Mutational analysis of a nanobody against a Postia placenta PPPDE protein

The target is the PPPDE domain-containing protein of Postia placenta.

Target sequence: MAETEIPSMAAFDDAPDGSSEDASYELNITQSWRGRDYQGGLMPLHWAITVKTASIDGKPVGNVYNAAGNIDSFMYDAPVNVLLQDANWRGNLKICSIPQTYLPELTRLFSEVPVERYNPDWNCQNWVWGAVHALRESGHEALKGFSMRDLRSKMLELLDSWEAGDI

Starting nanobody, numbered sequentially along the chain: QVQLQESGGGLVQAGGSLRLSCAASGRTVSDLFFGWYRQAPGKERELVATINRNGITDYADSVRGRFTIARDNAKNTVYLQMNSLNPEDTAVYYCNALLVSVLTGSSDDYWGQGTQVTVSS

All structures and binding effects described here come from computation, and none has been measured.

1. The first mutant changes S to E at position 101 and S to D at position 106, both in CDR3. S101 has no stable contact with the target, and S106 only grazes R34 in a target loop. The mutant is predicted to bind better than the starting design and becomes the current lead. D106 forms a salt bridge with target R34, while E101 finds no partner. The new charge pair is a plausible cause, although neither mutation is tested alone.

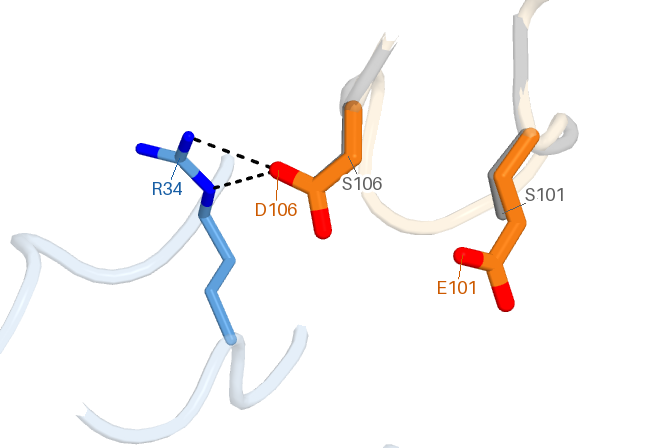
S to D at position 106 and S to E at position 101 with target R34, showing old side chains in gray, new ones in orange and the target in blue. Throughout, dashed lines are the polar contacts of just the one model drawn; the text follows the consensus of the predictions, so the two can differ.

2. Next come F to A at position 33 in CDR1, and V to I at position 100 and D to A at position 106 in CDR3. F33 lies against target strand residues M75 and D77, V100 against target A68, and D106 pairs with target R34. Superior by the score, this mutant becomes the current lead. A33 still touches M75, I100 reaches both A68 and D77, and binder L98 gains M75. Better nonpolar packing may outweigh the lost salt bridge, but the individual contributions are unresolved.

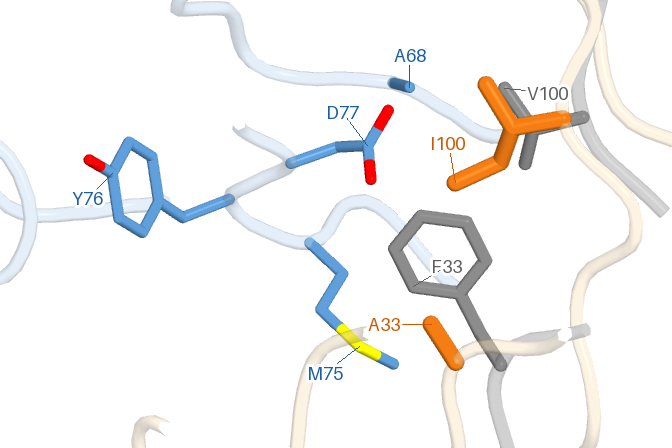
F to A at position 33 and V to I at position 100, beside target A68, M75, Y76 and D77.

3. This mutant carries L to D at position 98 and I to D at position 100, in CDR3. L98 rests on target S73 and M75, and I100 on target A68 and D77. It is predicted to bind far worse, and the current lead stands. No reliable binding arrangement emerges. Burying carboxylates on a largely nonpolar patch, next to the target's acidic D77, is probably costly.

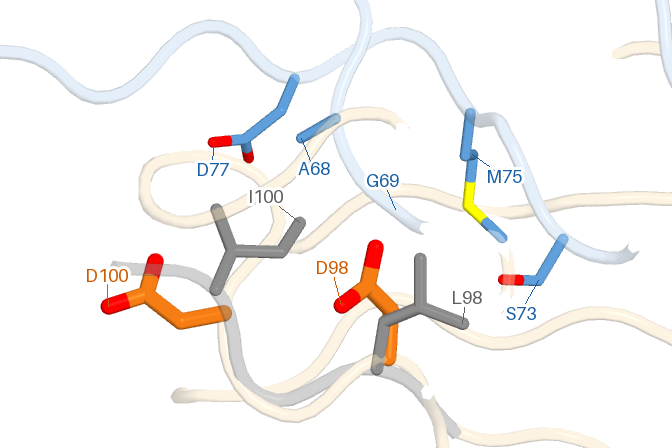
L to D at position 98 and I to D at position 100, overlaid on the earlier pose with target A68, S73, M75 and D77.

4. Here L to D at position 98 accompanies T to D at position 104, also in CDR3. L98 contacts target S73 and M75, while the T104 backbone hydrogen-bonds to target H46. By the score the pair is far inferior, and it is dropped. The nanobody cannot be placed with confidence. D98, shared with the previous mutant, is the natural suspect, though D104 may contribute.

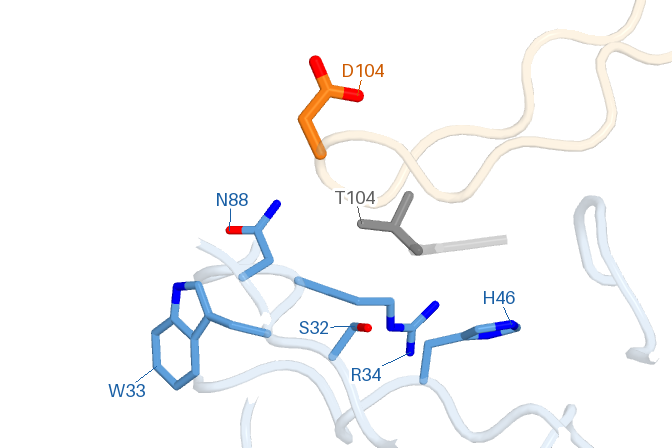
T to D at position 104, overlaid on the earlier pose with target S32, R34, H46 and N88.

5. The mutations are R to S at position 53 in CDR2 and L to V at position 98. R53 forms a salt bridge with target D77 and leans on target P79, while L98 meets target S73 and M75. The mutant is predicted to bind worse and is not kept. S53 offers D77 only a hydrogen bond, and V98 scarcely reaches the target. Either the lost charge pair or the looser packing could account for the decline.

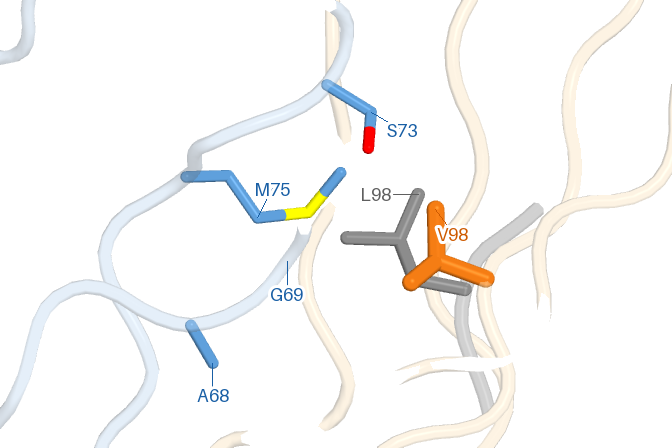
L to V at position 98, with target A68, G69, S73 and M75.

6. In CDR3, G to T at position 105 is paired with S to A at position 107. G105 makes a main-chain hydrogen bond with the backbone of target G69, and S107 hydrogen-bonds to N70 in the same target loop. The result is inferior by the score, leaving the current lead in place. Both bonds disappear, and T105 only brushes target R34 and G69. Alanine lacks the serine hydroxyl, and threonine may resist a backbone shape that glycine adopts easily.

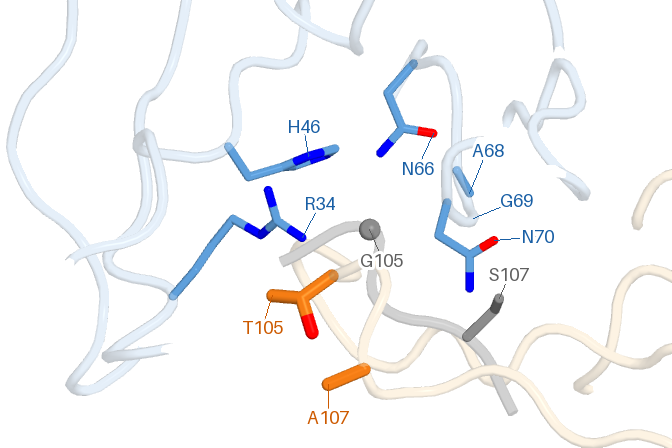
G to T at position 105 and S to A at position 107, near target R34, G69 and N70.

7. This mutant combines A to S at position 33 with two CDR3 mutations, V to I at position 102 and S to Y at position 107. On the target, A33 touches M75, V102 touches P79 and V82, and S107 bonds to N70. It is predicted to bind worse and is set aside. S33 and I102 keep the same partners, while Y107 lies against target G69 and N70. The loss of hydrogen bonds to N70, from both position 107 and binder D109, may contribute, but no single mutation can be blamed.

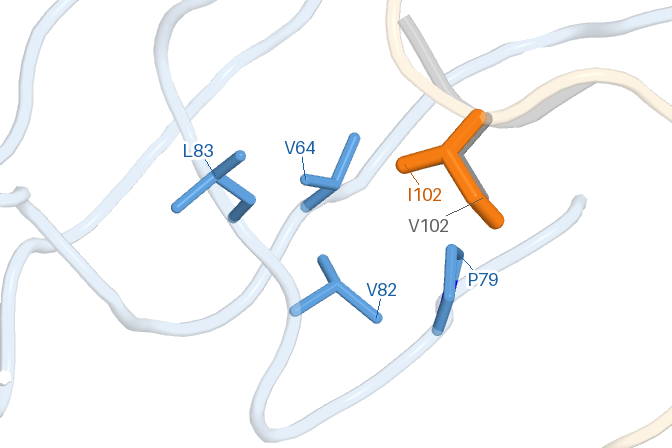
V to I at position 102, among target V64, P79, V82 and L83.

8. Each CDR receives a mutation: F to P at position 34, N to F at position 54 and S to Q at position 107. F34 grazes target M75, N54 bonds to the backbone of target A78 and contacts target T107, and S107 bonds to target N70. The combination is far inferior by the score and is discarded. With no dependable model of the complex, contacts cannot explain this. Proline might distort the nanobody's fold, and phenylalanine cannot make asparagine's side-chain hydrogen bonds.

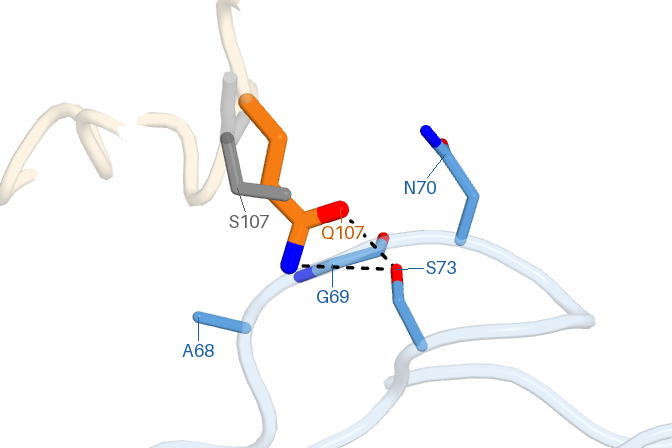
S to Q at position 107, with target A68, G69, N70 and S73.

9. The next mutant has I to E at position 56 in CDR2 and S to H at position 107. I56 sits against target Y76 and the target helix residue S111, while S107 bonds to target N70. It is predicted to bind far worse, so the current lead remains. E56 retains only Y76. H107 keeps the N70 bond and touches target G69, but binder G105 and D109 lose hydrogen bonds to that loop. A charge in a packing site and crowding of the loop are both plausible causes.

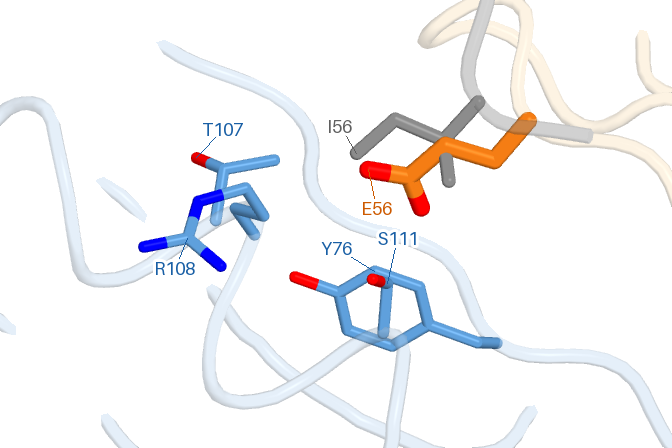
I to E at position 56, beside target Y76, T107, R108 and S111.

10. N to F at position 54 is now combined with T to S at position 104. N54 contacts target A78 and T107 and bonds to the A78 backbone, while the T104 backbone bonds to target H46. The mutant proves far inferior by the score and is not retained. S104 preserves its bond. F54 touches target A78 and P79 without a hydrogen bond, and binder R53 loses P79. These shifts suggest that the ring is the more disruptive mutation.

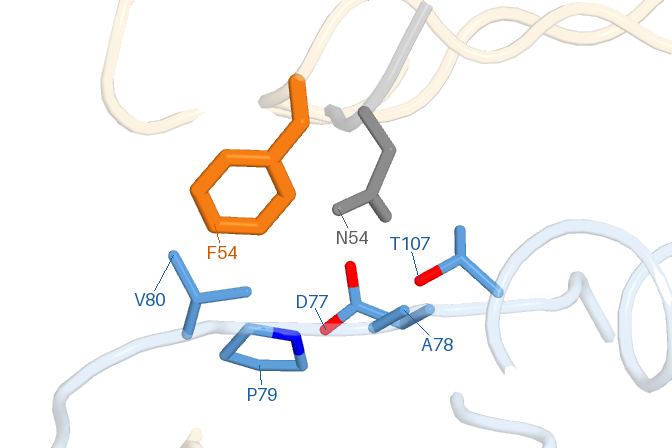
N to F at position 54, with target D77, A78, P79 and T107.

11. A single mutation, S to V at position 107, replaces the CDR3 serine that hydrogen-bonds to target N70. The mutant is predicted to bind better and becomes the current lead. V107 gives up that bond and settles against target G69. Elsewhere, binder N52 regains target M75 as L98 loosens from it, and framework residues Y37 and L47 lose contacts. A compact nonpolar side chain appears to suit the surface left open by the target's glycine better than a hydroxyl does.

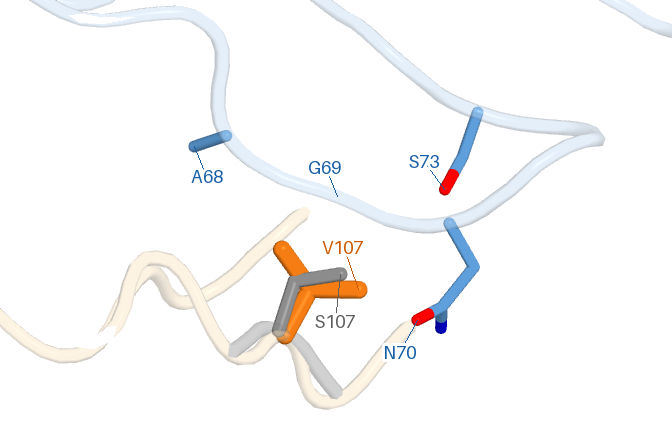
S to V at position 107, facing target A68, G69, N70 and S73.

12. This mutant introduces I to L at position 56, L to H at position 98 and I to L at position 100. On the target, I56 contacts Y76 and S111, L98 now only skims S73 and M75, and I100 contacts A68 and D77. It is inferior by the score and is dropped. L56 loses Y76, and H98 and L100 both press on M75 while binder T50 and N52 lose it. The added CDR3 packing may come at the expense of CDR2.

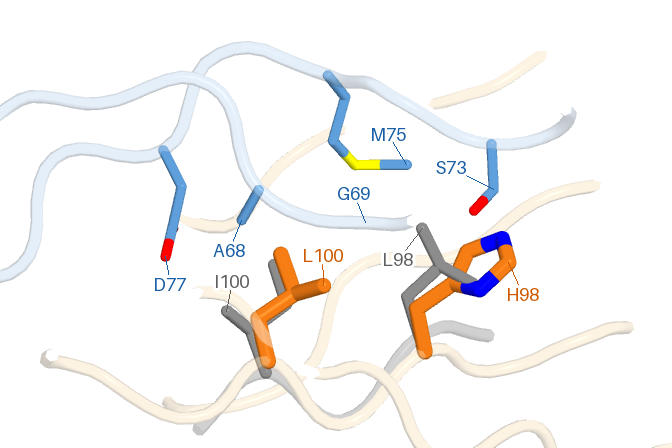
I to L at position 100 and L to H at position 98, near target A68, S73, M75 and D77.

13. Here I to L at position 56 joins V to S at position 107. I56 spans target Y76 and S111, and V107 rests on target G69. The pair is predicted to bind worse than the current lead, which is retained. S107 recovers its bond to target N70, and L56 holds only Y76. Undoing the favorable valine probably explains at least part of the loss. In neither mutant containing it does L56 reach both of isoleucine's partners.

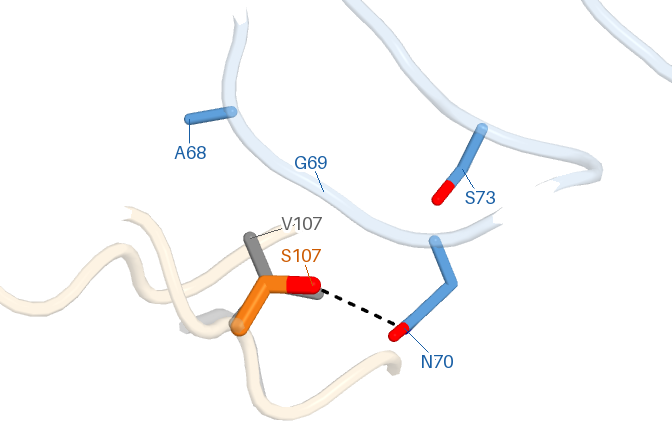
V to S at position 107, with target A68, G69, N70 and S73.

14. The only mutation is N to Y at position 54, where asparagine bonds to the backbone of target A78 and touches target A78 and T107. By the score this mutant is far inferior, and it is rejected. Y54 still bonds to A78 but exchanges T107 for target D77, while binder R53 loses its packing against target D77 and P79. As with phenylalanine, an aromatic ring seems to displace the neighboring arginine, which points to bulk more than hydrogen bonding as the problem.

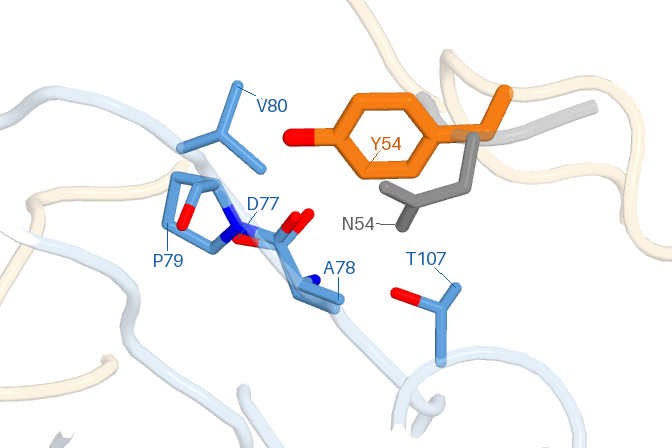
N to Y at position 54, beside target D77, A78, P79 and T107.

15. Within CDR3, L to Y at position 103 accompanies V to K at position 107. L103 lies on target L84 and Q85 and bonds through its backbone to target S32, while V107 touches target G69. The mutant is predicted to bind far worse and is not carried forward. Y103 adds packing and hydrogen bonds to the backbone of target L83, L84 and Q85, whereas K107 has no steady partner and CDR2 loses contacts. Those losses may outweigh the gains, so a richer local network is no guarantee of improvement.

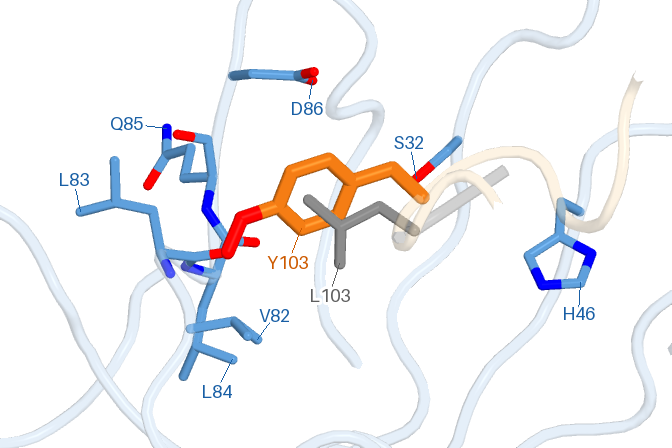
L to Y at position 103, with target S32, L83, L84, Q85 and D86.

16. In CDR2, I to V at position 51 shortens a residue that makes only glancing contact with target M75. The mutant is predicted to bind about as well as the current lead, which stays unchanged. V51 has no persistent target contact, and binder R53 loses its packing against target D77. Position 51 probably contributes too little to the interface for one methyl group to matter.

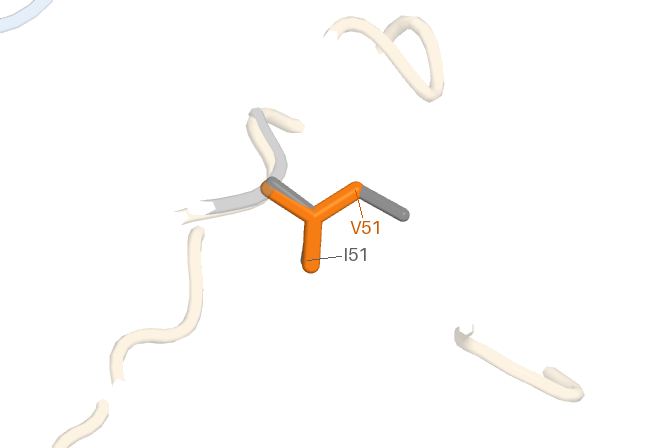
I to V at position 51, with no target residue near enough to be drawn.

17. CDR3 receives L to W at position 98, T to K at position 104 and V to T at position 107. L98 skims target S73 and M75, the T104 backbone bonds to target H46, and V107 contacts target G69. The mutant is inferior by the score and is not adopted. W98 packs more fully on S73 and M75, and K104 keeps the backbone bond, but the new threonine hardly meets G69. That weakened contact, or the packing lost by binder N52 and R53, may be responsible.

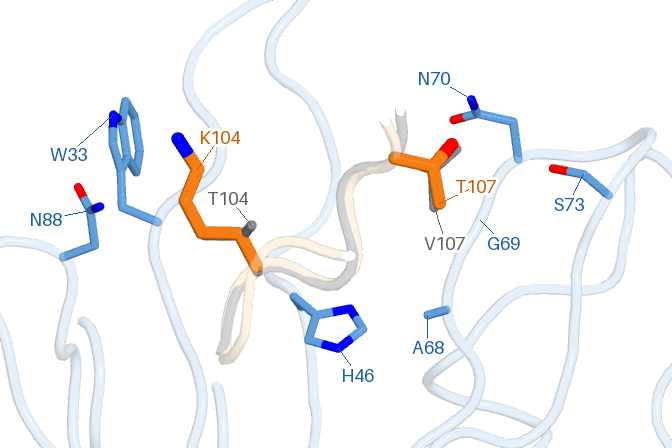
T to K at position 104 and V to T at position 107, near target H46, G69, N70 and N88.

The best design overall is mutant 11, which is predicted to bind far better than the starting nanobody and has a confidently modelled interface. It carries F to A at position 33, V to I at position 100, S to E at position 101, S to A at position 106 and S to V at position 107.

Final sequence: QVQLQESGGGLVQAGGSLRLSCAASGRTVSDLAFGWYRQAPGKERELVATINRNGITDYADSVRGRFTIARDNAKNTVYLQMNSLNPEDTAVYYCNALLIEVLTGAVDDYWGQGTQVTVSS

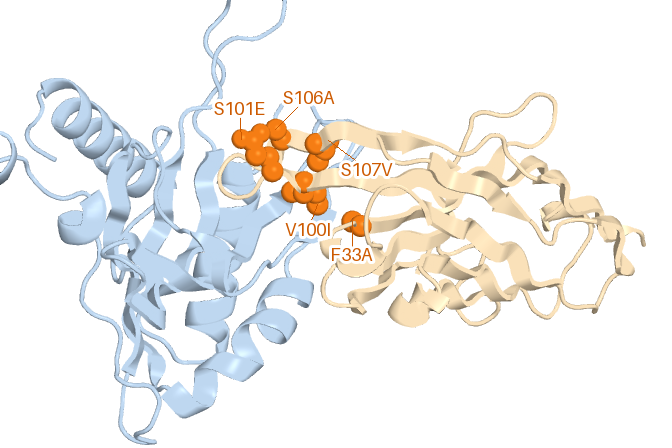
The final complex, with the target in pale blue, the nanobody in pale orange and side chains that differ from the start as orange spheres.

The predictions favor a binder that covers the target from M75 to P79, along with A68 and G69, using mostly compact side chains. In CDR1, a small A33 suffices against target M75, which binder T50 and N52 also contact. In CDR2, the favored set is N52 and N54 for hydrogen bonds to the backbone of target Y76 and A78, a positive R53 for target D77, and a nonpolar I56 spanning target Y76 and S111.

In CDR3, the predictions favor aliphatic residues: I100 on target A68 and D77, V102 on target P79 and V82, L103 on target L84 and Q85, and V107 on target G69. The backbones of binder L103, T104 and G105 anchor the loop to target S32, H46 and G69, while a salt bridge to target R34 appears dispensable.

Single mutations support valine over serine at binder position 107 and asparagine over tyrosine at position 54, where aromatic rings are best avoided. Less directly, the combined mutants argue against acidic residues at positions 56, 98 and 100, proline at 34, large side chains at 107, and the replacement of R53 or G105.